# Minibinder design against the ascorbate-specific PTS IIB component

The target is the PTS system ascorbate-specific IIB component from Bacillota.

Target sequence: MMKKGLVVCRTGMGSSMMLCIKLNSVIEKNHFPLELEHDVLSGVGMHRPDVVIIMNDLAEEFEGKDVYVIGIKDIMDTKYMEQELRKFFEKCGEKLIK

Starting binder: SSERRLERQADIVADFFRRYGIPVRKERDTFYFEFDDGLRVRLEIKNGRMIFRTENGYILTPEYDEETNRFRPVEARKQ

This is the structural model for those sequences.
Amino acid sequence: MMKKGLVVCRTGMGSSMMLCIKLNSVIEKNHFPLELEHDVLSGVGMHRPDVVIIMNDLAEEFEGKDVYVIGIKDIMDTKYMEQELRKFFEKCGEKLIK
Amino acid sequence: SSERRLERQADIVADFFRRYGIPVRKERDTFYFEFDDGLRVRLEIKNGRMIFRTENGYILTPEYDEETNRFRPVEARKQ
């Protein structure tokens, strides 16, 4: 079943674009049933995501909240992105294509 | 002019990607990026807007906020 992800970014000079391009590339290559939306932190309440993907320096804003969070430390580390997304889908009981 | 403004904004994005080691080539009003996983991406200035087109079929439309001098968060749409 298709899951909804929310990517939470600051405004900036290019990190939102980089993260968007890289995450979607990981999703396509691994056939993850995940659709991404993007917003700033203050806009999160207008979404109902199955997973929040956020730069690690902002991840503390979600401590204790009832939502699955993936913190990204290195925007260039697509292997980490893949691994974290696989963990999310395994927790959801989703059977992924190998 | 608005074309010059958009070109300067696109240069900001290209400089950001270059800092991460992503090869960038510019021809006329198009920037060509080759990501480390082999994904090819184009950034075009067209019809008064900046448009990313990715080889895997996504479109992104960056918007620059003149009041903050920063790009807003961007969404991707699959074609």

All structures and changes in binding described here are computed predictions, not measurements.

## Round 1: F52L and Y58L

The predicted binding outlook for F52L with Y58L is positive. On strand 5, binder Y58 lies against target N24 and E28, hydrogen bonding to the latter. Leucine gives up that bond but reaches the hydrophobic C20 and I21 of the target helix, while binder N56 gains hydrogen bonds to target N24 and S25. On strand 4, F52 rests on target M17 and I21, whereas L52 only grazes I21 in this model. Neither mutation can be credited alone, and both enter the parent sequence.

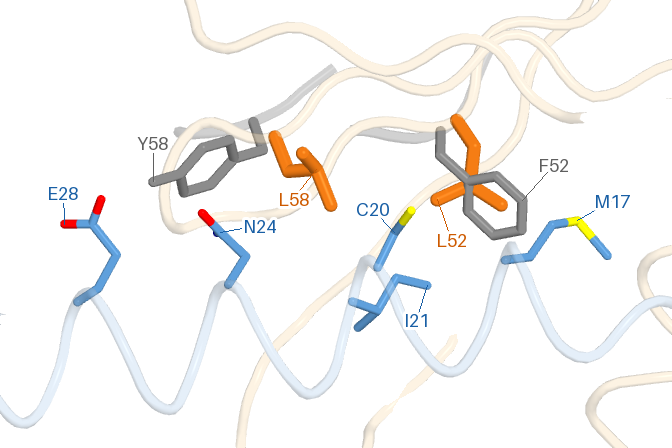
F52L and Y58L near target M17, C20, I21, N24 and E28, with old side chains gray, new ones orange and target residues blue. These views use one predicted model apiece and draw its polar contacts as dashes; a bond that most other predictions lack is treated as absent in the text.

## Round 2: V13Y

Once V13Y is made, the modelled interaction with the target is undermined. Both side chains touch target M17 from helix 1, but binder F16 and F71 lose their hold on that methionine. The larger ring may crowd its neighbors, so valine stays.

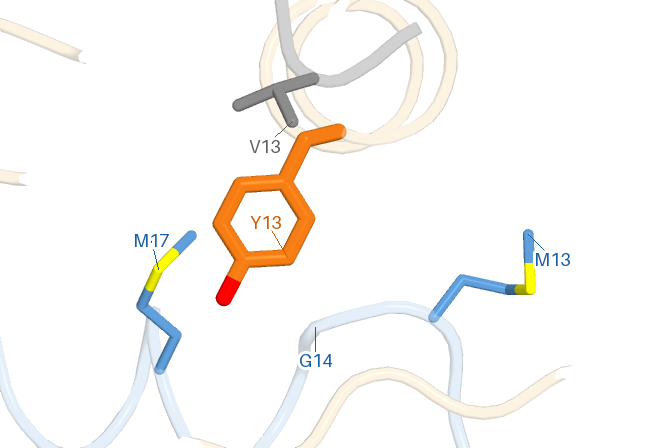
V13Y beside target M13, G14 and M17.

## Round 3: P62Y

P62Y, placed in the parent sequence, appears favorable to predicted binding. The strand 5 proline touches only target M17. Tyrosine keeps that contact, extends to target M13, S16 and H38, and hydrogen bonds to the last two. A ring tipped with a hydroxyl plausibly suits this patch, where methionines sit beside polar groups. Y62 is carried forward.

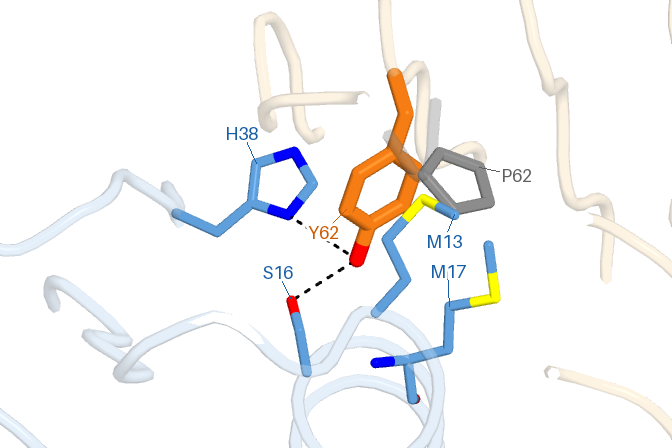
P62Y among target M13, S16, M17 and H38, with the old binder laid onto the new pose.

## Round 4: L58F and Y62K

The expected effect of L58F with Y62K is much weaker binding. F58 retains target C20 and N24 but misses I21. K62 still touches target M13 and hydrogen bonds to H38, yet loses S16 and M17. Either deficit could matter, and the pair is dropped.

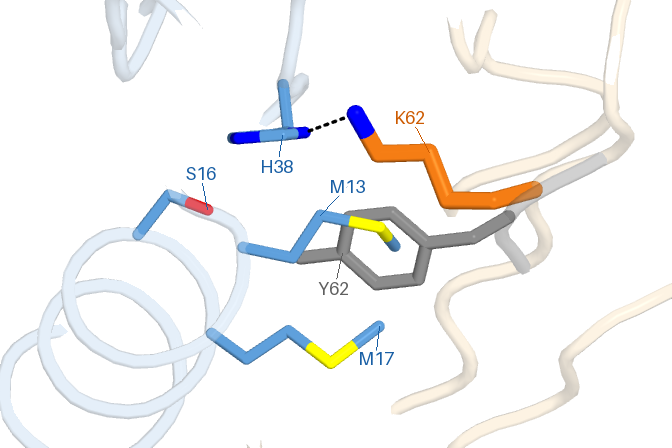
Y62K with target M13, S16, M17 and H38.

## Round 5: Y62E

The computed outcome of Y62E is a loss in target engagement. Of the four target residues that tyrosine touches, glutamate keeps only M17, and both hydrogen bonds disappear. A shorter, charged side chain seems unable to replace the ring and hydroxyl, so Y62 remains.

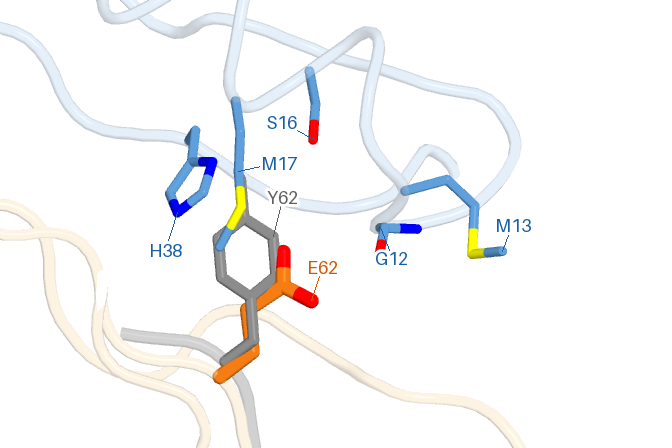
Y62E near target M13, S16, M17 and H38.

## Round 6: L52Y

Predicted binding worsens with L52Y. In the current parent sequence, L52 contacts both target M17 and I21, while tyrosine meets only M17. Binder F17 also loses target G14 and I21, suggesting that the bulky ring disturbs nearby hydrophobic packing. Leucine is kept.

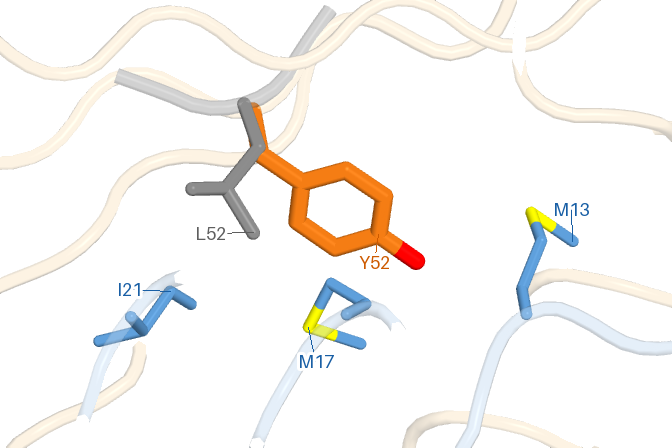
L52Y beside target M13, M17 and I21.

## Round 7: L58V

For L58V, the modelled binding outlook is negative. Valine touches target N24 but falls short of C20 and I21, probably because it is one carbon shorter than leucine. Binder N56 also trades its hydrogen bonds to target N24 and S25 for one to E28. The parent sequence stands.

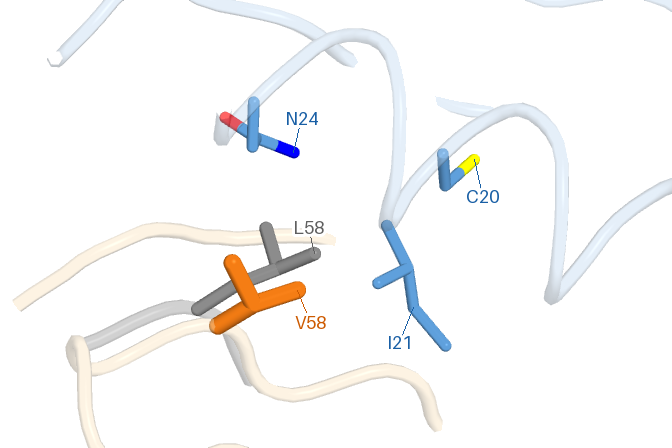
L58V facing target C20, I21 and N24.

## Round 8: L58T

With L58T in place, the predicted interaction is severely undermined. Threonine forms a hydrogen bond to target N24 but gives up all of leucine's packing on C20, I21 and N24. One polar bond apparently cannot repay the lost hydrophobic cover, and L58 stays.

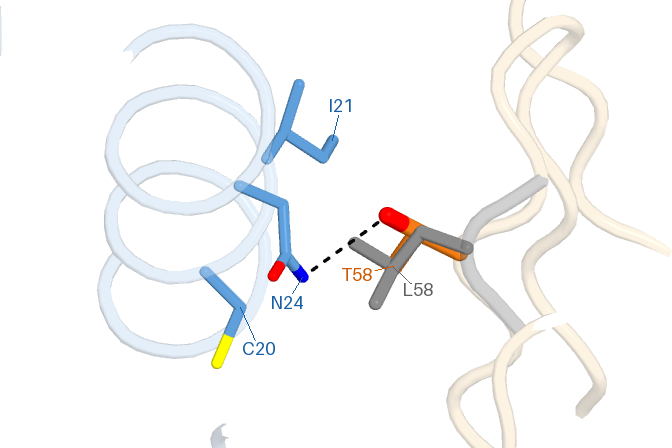
L58T facing target C20, I21 and N24.

## Round 9: T61L

T61L seems inconsequential for computed binding. Threonine and leucine at this strand 5 position both merely brush target H38, so the added hydrophobic surface probably has little to rest on. The mutation is not adopted.

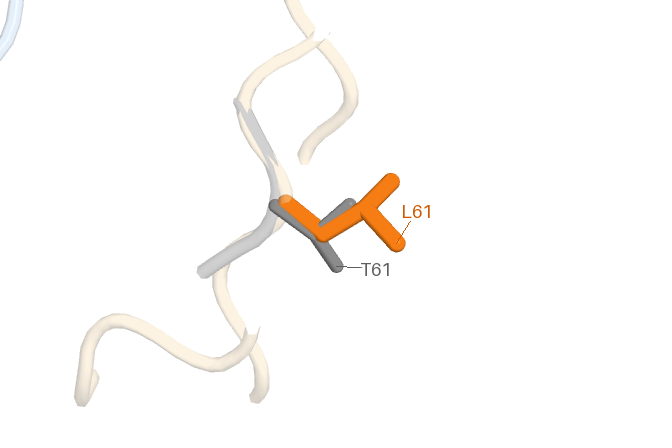
T61L, with no target residue close enough to be drawn.

## Round 10: L43V and A76R

L43V with A76R is expected to make binding far weaker. On strand 3, L43 reaches target M17, whereas valine makes no lasting contact. On strand 6, A76 fits against target E37 and H38, but arginine only skims L36 and E37, despite its complementary charge. The backbone hydrogen bond from binder E75 to target H38 also goes. The cost cannot be divided between the mutations, and neither is kept.

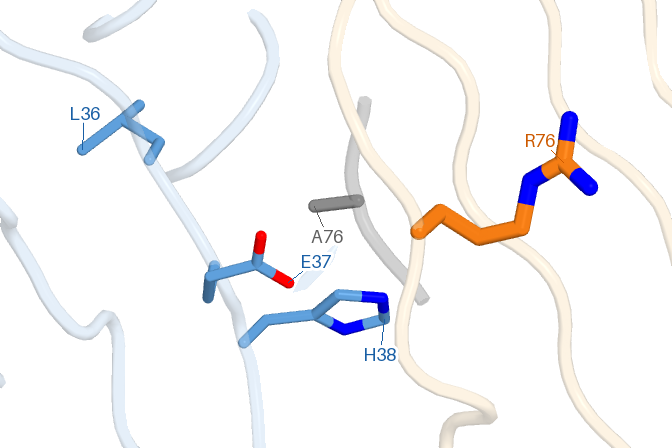
A76R near target L36, E37 and H38.

## Round 11: L58I

The predicted result of L58I is a large loss in engagement. Isoleucine matches leucine in size, yet touches only target N24, and binder N56 loses its bonds to target N24 and S25. Valine, threonine and isoleucine all branch next to the backbone and all miss target C20 and I21, which points to shape as well as hydrophobicity. L58 is retained.

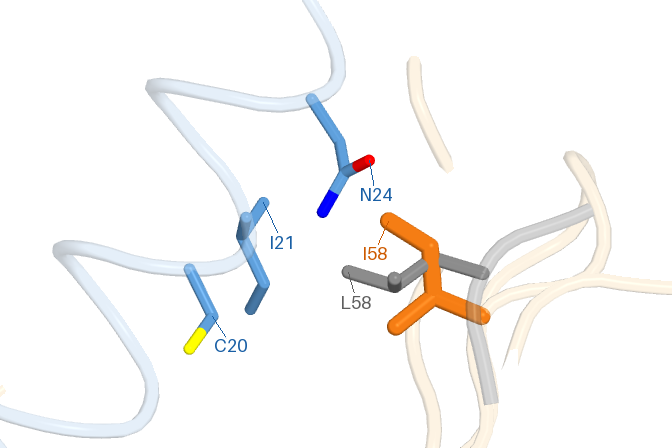
L58I facing target C20, I21 and N24.

## Round 12: P73S

Modelled binding worsens with P73S. The strand 6 proline lies across target H38, D39 and V40, while serine keeps only V40. Binder Y62 loses its hydrogen bond to target S16, and binder E75 its backbone bond to target H38. Proline's rigid ring may steady this edge of the interface, and it stays.

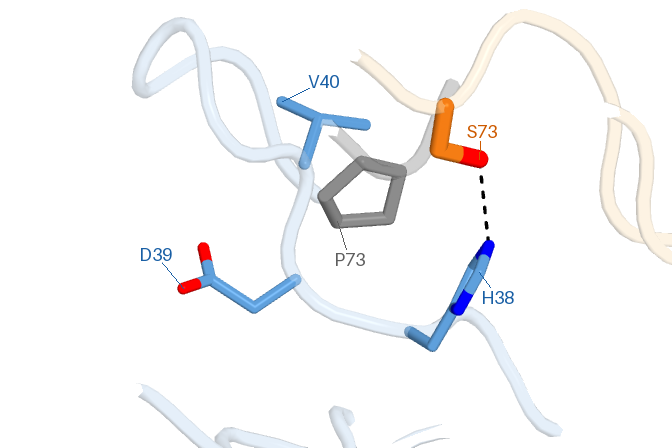
P73S against target H38, D39 and V40.

## Round 13: M50H

The predicted outlook for binding with M50H is positive. Methionine and histidine at this strand 4 position both sit against target M13, and no other contact changes, so the contacts do not explain the gain. H50 joins the parent sequence.

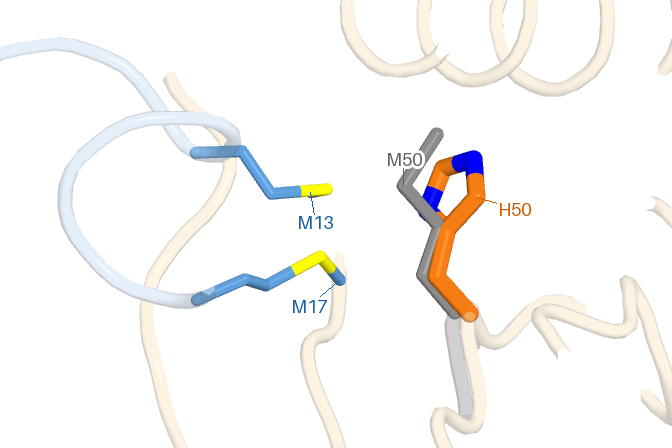
M50H beside target M13 and M17.

## Round 14: Y20F and Y62E

Once Y20F and Y62E are made, the computed interaction is greatly weakened. In the parent sequence, Y20 on helix 1 covers target M18, I75 and M76, and Y62 bridges target S16 and H38. The variant cannot be placed reliably on the target, so its contacts are unknown. Y62E is unfavorable alone in round 5, but Y20F is never tested separately. Both tyrosines remain.

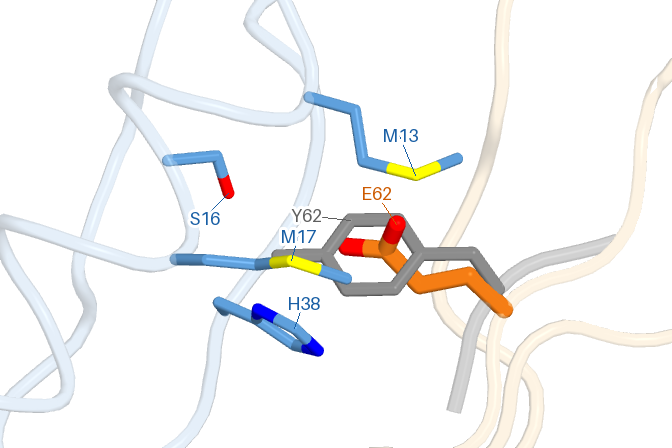
Y62E near target M13, S16, M17 and H38, with the variant laid onto the earlier design's pose.

## Round 15: V41N

V41N appears unfavorable to predicted binding. The strand 3 valine lightly touches target I21, and asparagine has no consistent partner on the target. Salt bridges appear elsewhere, but binder F17 loses target I21 and binder I22 loses target M18. A polar amide may unsettle this hydrophobic cluster, so V41 stays.

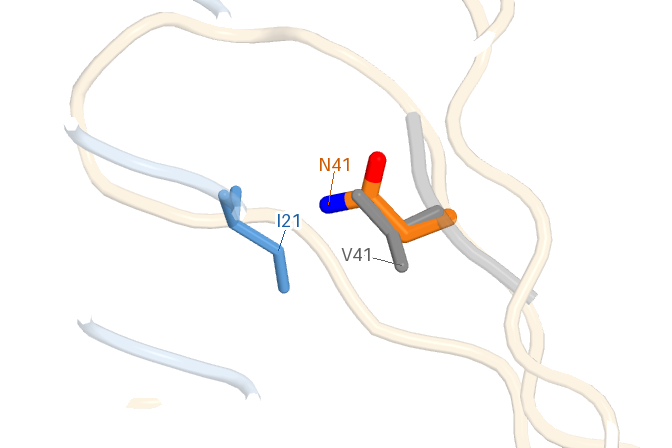
V41N near target I21.

## Round 16: I22E and K78R

The expected effect of I22E with K78R is much weaker binding. Binder I22, in a loop, rests on target M18, a contact that glutamate loses. On strand 6, R78 preserves lysine's hydrogen bond to target N24 and salt bridge to E28, and adds contact with I27. This makes I22E the likelier cause, though it is not isolated. Neither mutation is carried forward.

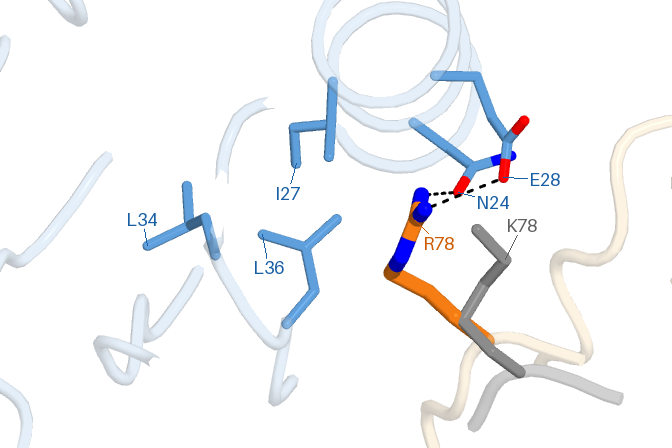
K78R with target N24, I27 and E28.

## The final design

The best design comes from round 13 and carries M50H, F52L, Y58L and P62Y. It is predicted to bind far better than the starting binder, with a confidently modelled interface.

Final binder: SSERRLERQADIVADFFRRYGIPVRKERDTFYFEFDDGLRVRLEIKNGRHILRTENGLILTYEYDEETNRFRPVEARKQ

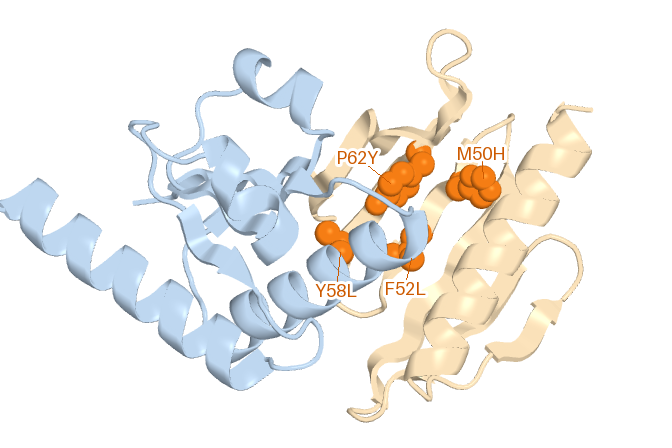
The final complex, with the target pale blue, the binder pale orange and the side chains that differ from the start as orange spheres.

## What this target wants from a binder

The predictions favor close hydrophobic cover of target M13, M17, M18, C20 and I21. Binder V13, F16, F17, Y20, I22, F35, L43, L52 and L60 supply much of it, though several are never varied. The clearest preferences are leucine at binder position 58, reaching target C20 and I21, and tyrosine at 62, combining packing with hydrogen bonds to target S16 and H38. Histidine is favored over methionine at 50, and proline over serine at 73.

Around this center, the models place polar contacts from binder N56 and K78 to target N24, S25 and E28, and from the binder E75 backbone to target H38. Binder position 61 tolerates either threonine or leucine.

The predictions argue against β-branched residues at binder position 58, charge at 62, tyrosine at 13 or 52, and asparagine at 41. Shortening L43 or charging I22 also looks risky, although each is tested only as part of a pair.